Mutating a minibinder against a Baetidae acylphosphatase

The binder covers a mostly helical surface of an acylphosphatase from Baetidae, where aromatic and aliphatic side chains lie among charged and polar ones, with loops alongside. Every structure and every effect on binding described here comes from computer prediction, and none has been measured.

Target sequence: MDWSEHSPLNGELISVDFEVFGKVQGVSYRKYAVAAAEKFNVRGWCKNTAKGSVRGNIEGPKAQVYLMKDWIRNEGSPYSKTESVEFGMEINIPSYKYTDFSSMEEEDKEEEN

Starting binder sequence: SPADLSPEEKEELRELTRDYFLLNEGDEESVDEIVKILFRVAKSNLGIDSEEALREIRRLVEEYLAQQ

Modelled complex:
């Protein structure tokens, strides 16, 4: 079996939202998530939430997204302690929405009262 | 037998195995450790959780490494 051949299914892109709970803020989680996303060639974003979790989105070819999901579930940053992870529905997308995987600052809701 | 992996399941495991090696170039993980990781990923994301899957993953990993 020739491993160098590309399957047509490798071009299918999916997107999945996530939220990680535990000791995941103040431990460089987002920095390491950016590095992991570069390794697994996935795009998206992550940010700290007001409730102490990290949430975001990953998009890319199915198998690559699954390797990133495994990093989120089972590794995280060196000093993080993942207690639970929530993944949303996997959604097929026709093309990438993002150009990279970026760490975002949690923004104040200045337009909200 | 009816317990065998479907062609679709085999293709999913093959794709996962290929992508693992492409994305983890230079890693020195043992065959056993690689098989363990791939089985965990298949179980969590593809719902593929059987002894047949574990054997197929090992076969795929060994086949990949044999081809260099």
């Amino acid at each position: 079996m020739d491993w160098s051949e590309h399957s047509p299914l490798n071009g299918e892109l999916i997107s999945v939202d996530f939220e990680v709970f535990g000791k995941v803020q103040g431990v460089s989680y987002r920095k390491y998530a950016v590095a992991a996303a570069e390794k697994f060639n996935v795009r998206g974003w992550c940010k700290n939430t007001a409730k102490g979790s990290v949430r975001g989105n990953i998009e890319g070819p199915k198998a690559q997204v699954y390797l990133m999901k495994d990093w989120i579930r089972n590794e995280g940053s060196p000093y993080s302690k993942t207690e639970s992870v929530e993944f949303g529905m996997e959604i097929n997308i026709p093309s990438y929405k993002y150009t990279d995987f970026s760490s975002m600052e949690e923004e104040d809701k200045e337009e909200e009262n | 037998s009816p317990a065998d992996l479907s062609p679709e399941e085999k293709e999913e495991l093959r794709e996962l195995t290929r992508d693992y090696f492409l994305l983890n170039e230079g890693d020195e993980e043992s065959v056993d450790e690689i098989v363990k990781i791939l089985f965990r990923v298949a179980k969590s994301n593809l719902g593929i959780d059987s002894e047949e899957a574990l054997r197929e993953i090992r076969r795929l990993v060994e086949e990949y490494l044999a081809q260099q």

The target's helices contribute K39, F40, A63, Q64, Y66, L67, K69, D70, R73 and N74 to this surface, and its loops contribute W3, S4, S7, L9, N10, N41 and E90. The binder has 68 residues and three helices, and at the start it cannot be placed reliably on the target. All mutations are in the binder. Each candidate is built from the best design so far and compared with it, beginning with the starting design.

True or false: the L16M + L60S candidate is predicted to outperform the starting design in binding the target.

Result: False, it is predicted to underperform. A leucine in helix 1 becomes a more flexible methionine, and one in helix 3 becomes a small, polar serine. Losing leucines may loosen the binder's own packing, but neither design has a dependable position on the target from which to read contacts.

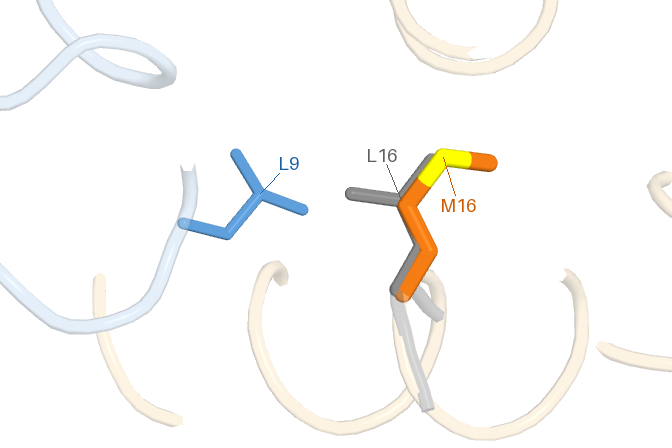
L16M is shown near target L9, with the earlier binder overlaid on the new pose, the old side chain in gray, the new one in orange and target residues in blue. These views use one predicted model apiece and draw its polar contacts as dashes; the text goes by what most predictions agree on, which may be fewer bonds.

Would R14A + N45P be expected to strengthen the binder's grip on the target?

Result: No, the modelled grip weakens. Helix 1 loses a long, positive side chain, and helix 2 receives a proline, which cannot donate a backbone hydrogen bond. A disturbed helix is a plausible cause, though the binder's placement remains uncertain.

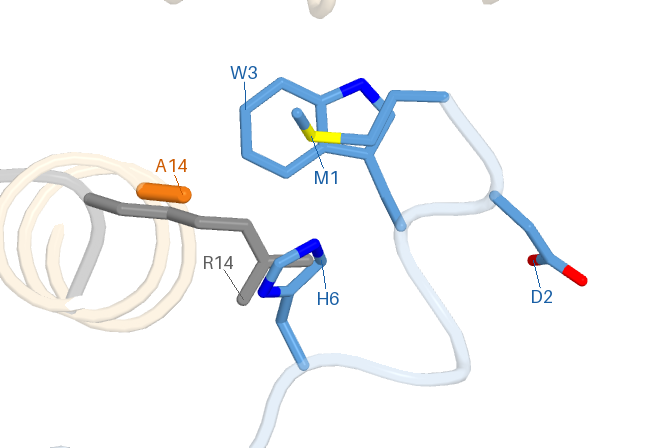
R14A is shown with target M1, D2, W3 and H6.

Does R40P + E63N give better predicted affinity than the best design so far has?

Result: No, predicted affinity is poorer. Proline replaces an arginine in helix 2, and asparagine replaces a glutamate in helix 3. Both newcomers are poor helix formers, which may matter, but there are no trustworthy contacts to compare.

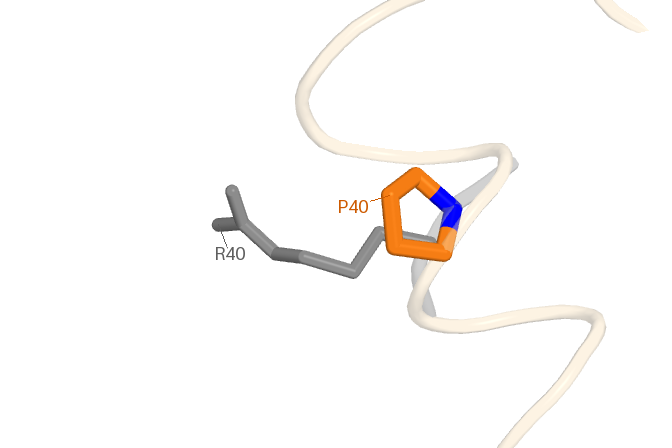
R40P is shown with the earlier binder overlaid on the new pose and no target residue near enough to draw.

True or false: the R18L + E63V candidate would bind better in the model than the best design so far.

Result: False, the two roughly tie. Charged residues in helices 1 and 3 become hydrophobic, yet the binder still finds no definite position on the target. Neither mutation is kept.

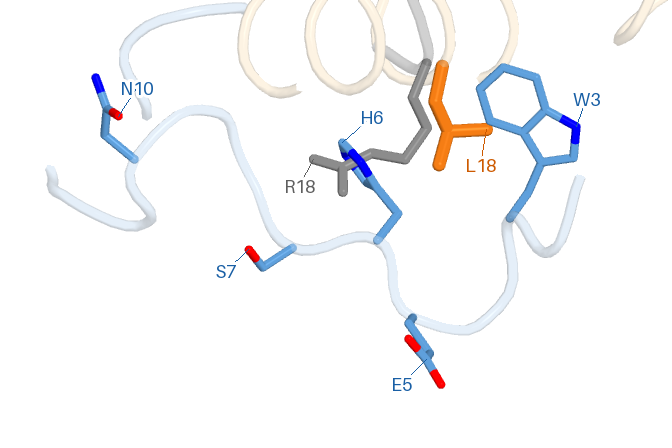
R18L is shown with target W3, E5, H6, S7 and N10.

Would R40W + L60F tighten the binder's predicted hold on the target?

Result: No, the predicted hold loosens. Large aromatic rings enter helices 2 and 3. Such rings can bury much surface when they meet a matching hollow, but no reliable fit emerges here, so contacts cannot explain the decline.

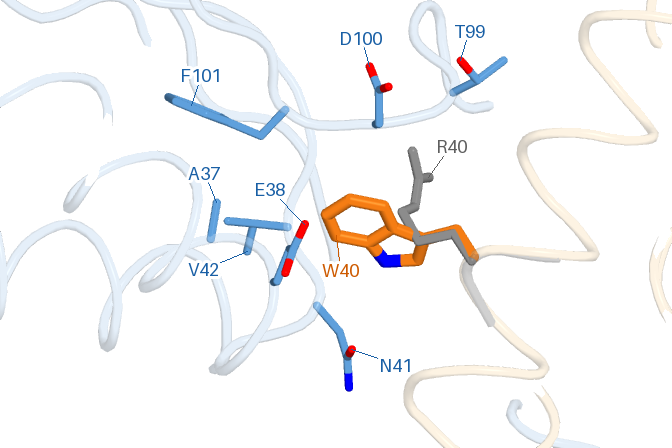
R40W is shown with target residues including E38, N41 and F101, with the earlier binder overlaid on the new pose.

Does N45A improve computed affinity over the best design so far?

Result: No, computed affinity is poorer. Alanine suits a helix but lacks the amide with which asparagine makes hydrogen bonds. Both candidates that replace this helix 2 residue fare worse, suggesting that the amide is useful, although the uncertain placement reveals no partner for it.

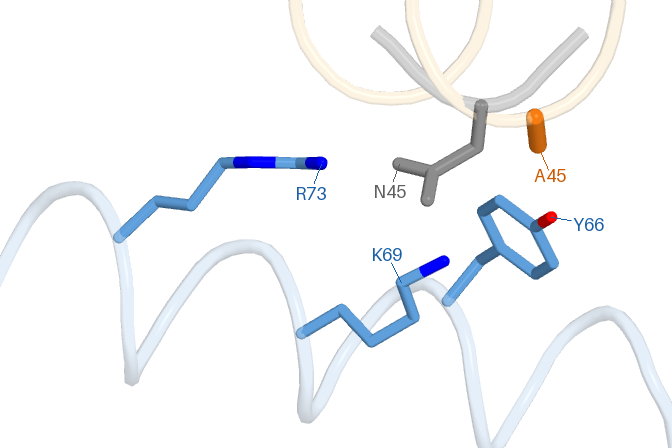
N45A is shown with target Y66, K69 and R73.

True or false: L16K + R40K is expected to beat the best design so far at binding the target.

Result: False, it is expected to fall short. Binder position 16 trades a hydrophobic side chain for a charged one, while position 40 stays positive but loses arginine's broad hydrogen-bonding group. With no settled interface, the cause is unclear.

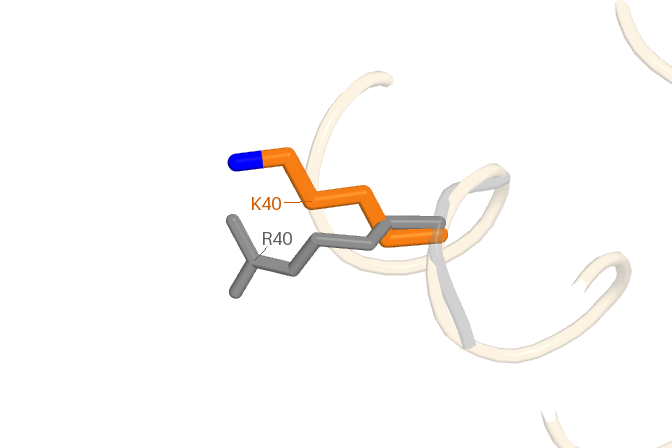
R40K is shown with the earlier binder overlaid on the new pose and no target residue within drawing range.

Would E11A + L23N strengthen the modelled grip on the target?

Result: No, the modelled grip is weaker. Helix 1 loses a negative charge at one position and exchanges leucine for a polar amide at another. The binder's location is still ambiguous, and this comparison alone cannot separate the two effects.

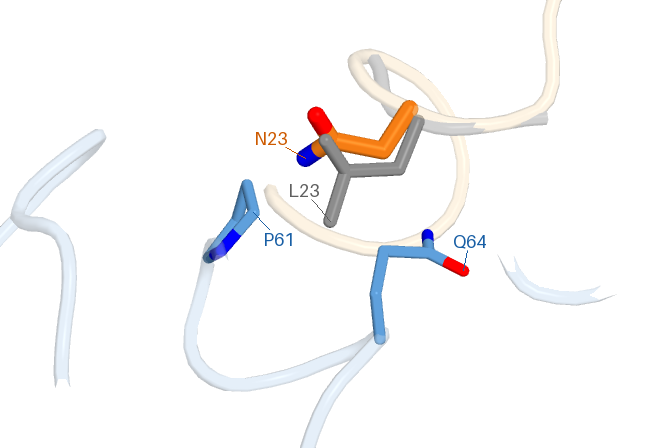
L23N is shown with target P61 and Q64, with the earlier binder overlaid on the new pose.

Does L16N + L60H give higher predicted affinity than the best design so far has?

Result: No, predicted affinity is lower. Leucines in helices 1 and 3 give way to more polar residues. As with L16M + L60S, hydrophobic packing may suffer, but no dependable contacts are available to support that idea.

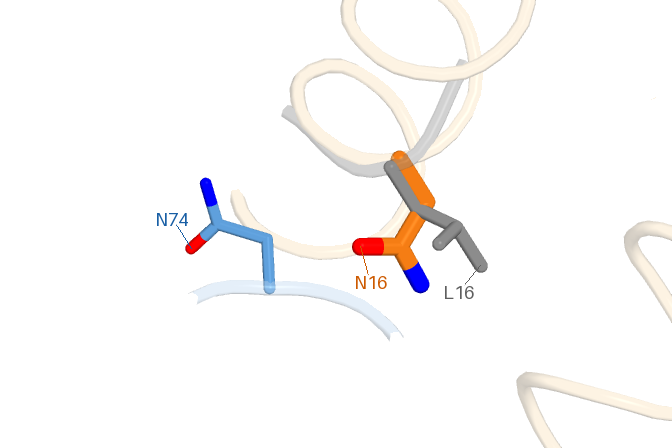
L16N is shown with target N74, with the earlier binder overlaid on the new pose.

True or false: E11A alone is predicted to outperform the best design so far in binding.

Result: True, it is predicted to bind better, and E11A is carried forward. The binder now takes a definite position, although its A11 in helix 1 makes no consistent contact with the target. Direct contact therefore does not explain the gain, which may come from steadying the helix or removing an unfavorable charge. The result also points to L23N as the harmful part of E11A + L23N.

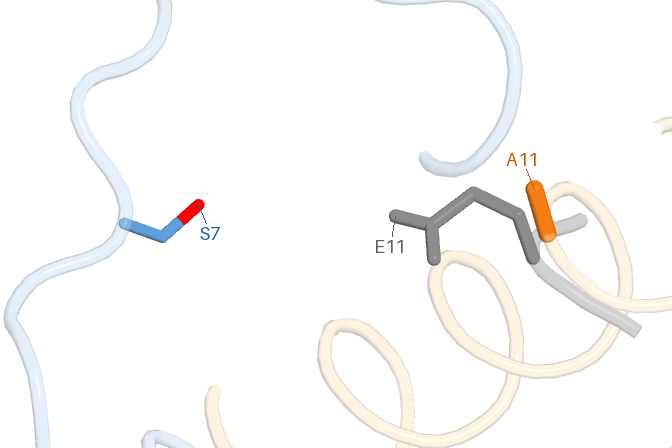
E11A is shown with target S7.

Would E63R be expected to strengthen the binder's hold?

Result: No, the predicted hold is far weaker. Binder E63, in helix 3, only grazes target M1 and W3, yet with arginine there the binder can no longer be placed reliably. Such light contacts hardly explain so large a loss. A longer, positive side chain may be poorly tolerated beside the target's N-terminus.

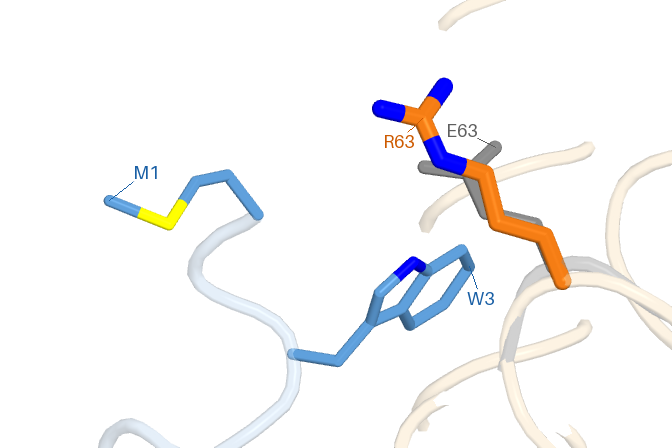
E63R is shown with target M1 and W3, with the candidate overlaid on the earlier design's pose.

Does R18M + L23V give better computed affinity than the best design so far has?

Result: No, computed affinity is about equal, and the pair is not kept. Binder R18 rests against target W3 and hydrogen-bonds to the backbone of target E5. Methionine gives up that bond but lies against target W3 and H6. At binder position 23, valine keeps leucine's contact with target F40 and adds target Q64. The tie may reflect both helix 1 positions retaining nonpolar surface against an aromatic ring.

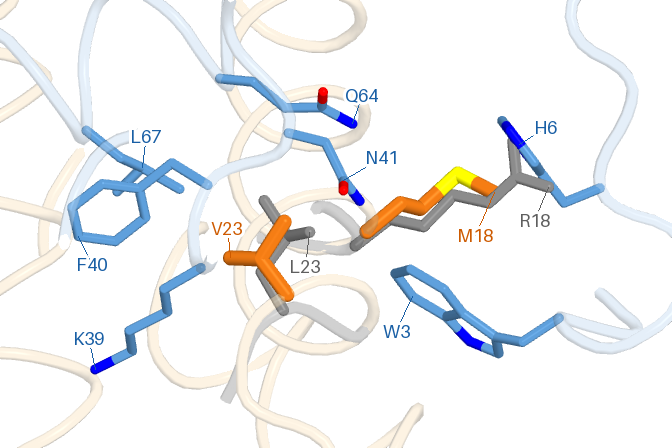
R18M + L23V is shown with target residues including W3, H6, F40 and Q64.

True or false: the D19I + E25V candidate would surpass the best design so far in modelled binding.

Result: True, modelled binding is far better, and both mutations are carried forward. In helix 1, binder D19 touches target A63, whereas isoleucine meets both A63 and Q64. In the following loop, binder E25 has no lasting contact, whereas valine settles against target K39 and F40. Carboxylates are costly to bury, so hydrophobic side chains probably suit this partly nonpolar patch better.

The binder also shifts. Its E15 and L46 gain contact with target L9, while its E12 loses a salt bridge to target K62, its R14 leaves target W3, and its L16 eases away from target A63. The gain belongs to the pair and the accompanying rearrangement, since neither mutation is tested alone.

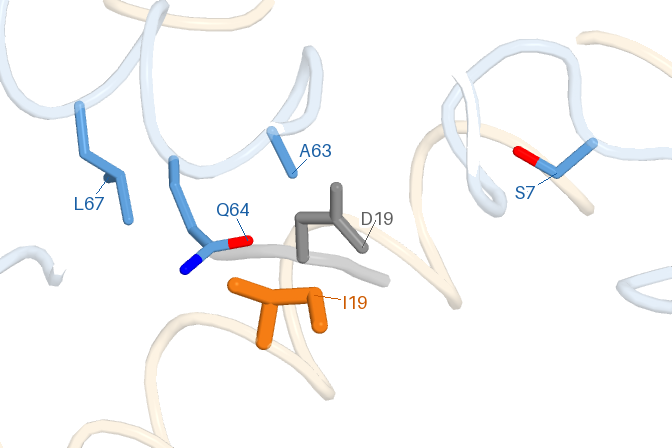
D19I is shown with target S7, A63, Q64 and L67.

Would E28G + S44N strengthen the predicted grip on the target?

Result: Yes, predicted binding strengthens, and both mutations are kept. Binder position 28, in a loop, makes no regular target contact as either glutamate or glycine. Position 44, in helix 2, only brushes target R73 as either serine or asparagine. These contacts leave the improvement unexplained, though glycine might let the loop turn more easily.

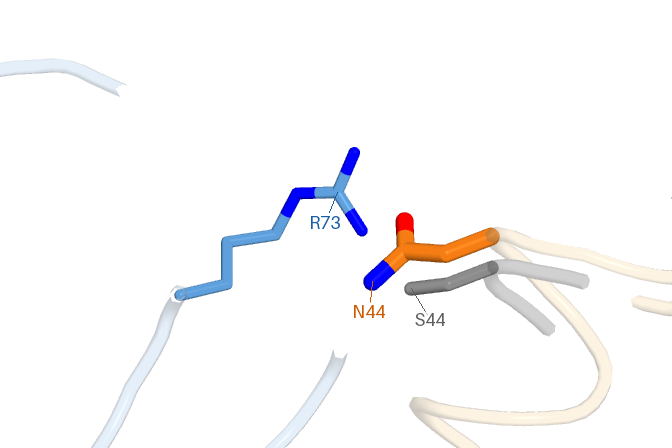
S44N is shown with target R73.

Does R40Q + R59M raise expected affinity above that of the best design so far?

Result: No, expected affinity is poorer. Binder R40, in helix 2, forms a salt bridge with target D70 and lies against target N74. Neutral glutamine retains only a hydrogen bond to D70, although binder N44 now sits more closely against target R73. Position 59 in helix 3 has no stable target contact before or after. The lost charge pair is the likelier cause, but an effect of R59M cannot be excluded.

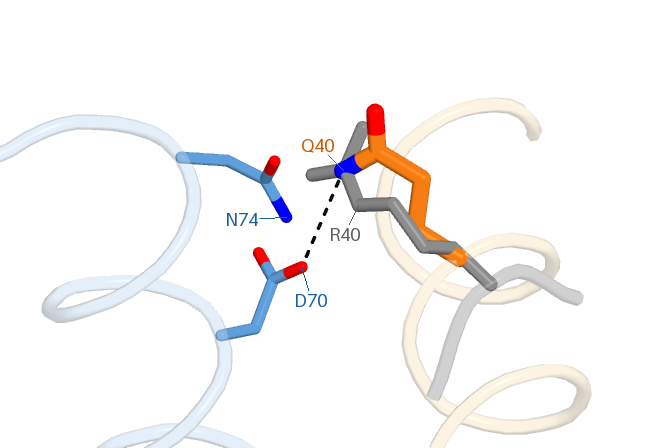
R40Q is shown with target D70 and N74.

True or false: L16V + R40Q is predicted to bind better than the best design so far.

Result: False, it is predicted to bind far worse. Glutamine again reduces the salt bridge with target D70 to a hydrogen bond, and binder N44 again gains contact with target R73. Binder L16 lightly touches target L9, A63 and L67, while the shorter valine reaches only L9. The steeper fall than with R40Q + R59M suggests a further cost from L16V, perhaps because valine fills less space and is less suited to a helix.

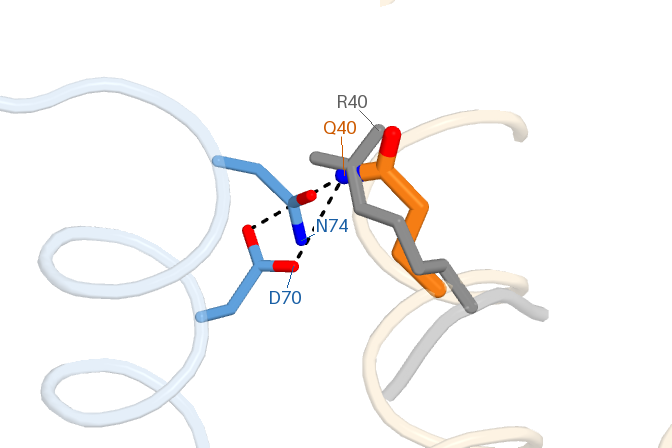
R40Q in the L16V + R40Q candidate is shown with target D70 and N74.

Would E12G + R18D tighten the binder's computed hold on the target?

Result: No, the computed hold weakens. Binder R18 lies against target W3, but the short, negative aspartate makes no sustained contact. Binder E12 skims target L9, and glycine there skims target S7, P8 and L9. The binder shifts, bringing its A11 against target S7. Losing the tryptophan contact may be responsible, as may placing a flexible glycine in helix 1.

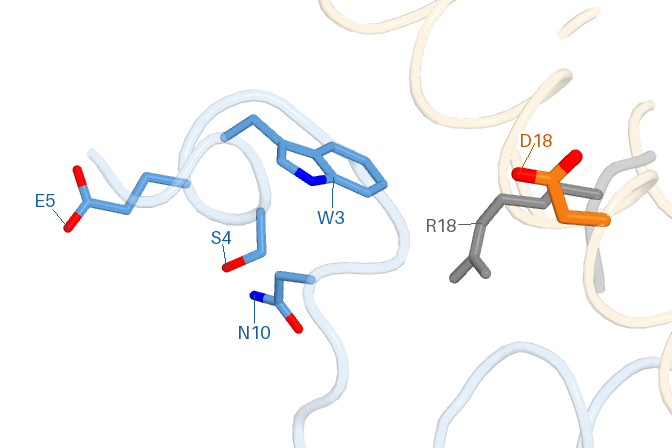
R18D is shown with target W3, S4, E5 and N10.

The best design overall carries E11A + D19I + E25V + E28G + S44N. It is predicted to bind far better than the starting design, with a confidently modelled interface.

Final binder sequence: SPADLSPEEKAELRELTRIYFLLNVGDGESVDEIVKILFRVAKNNLGIDSEEALREIRRLVEEYLAQQ

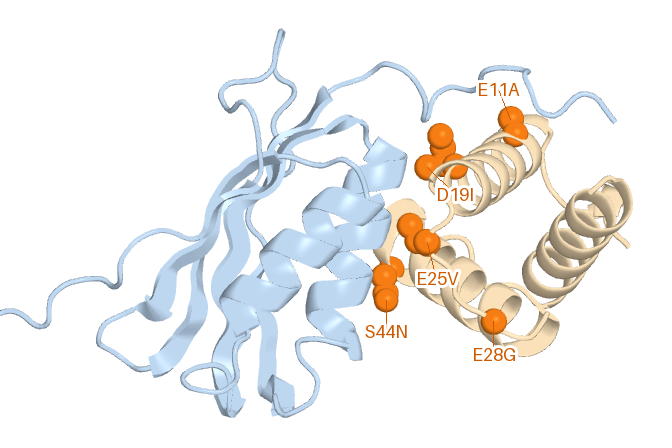
The final complex is shown with the target in pale blue, the binder in pale orange and the side chains that differ from the start as orange spheres.

Against this target, the predictions favor hydrophobic side chains at the patch formed by target K39, F40, A63 and Q64. Binder I19, L23 and V25 supply them, with the isoleucine and valine supported as a pair. Along helix 2, the favored arrangement mixes charge pairing with packing: binder R40 pairs with target D70, binder V41, N45 and L46 gather around target Y66, and the amide-bearing N45 hydrogen-bonds to target K69.

Near the target's N-terminus, binder E15 meets target L9, while binder T17, R18, E63 and Y64 surround target W3. Binder position 18 appears to need a sizeable side chain with nonpolar surface, since candidates with leucine or methionine tie and the one with aspartate falls behind. The predictions also favor binder A11 and the combination of G28 and N44, despite little direct contact.

The clearest things to avoid in the binder are arginine at 63, alanine at 45 and asparagine at 23. Every candidate that replaces binder L16, R40 or L60, or puts proline in helix 2, is also predicted to bind worse, although each of those mutations is tested only alongside another.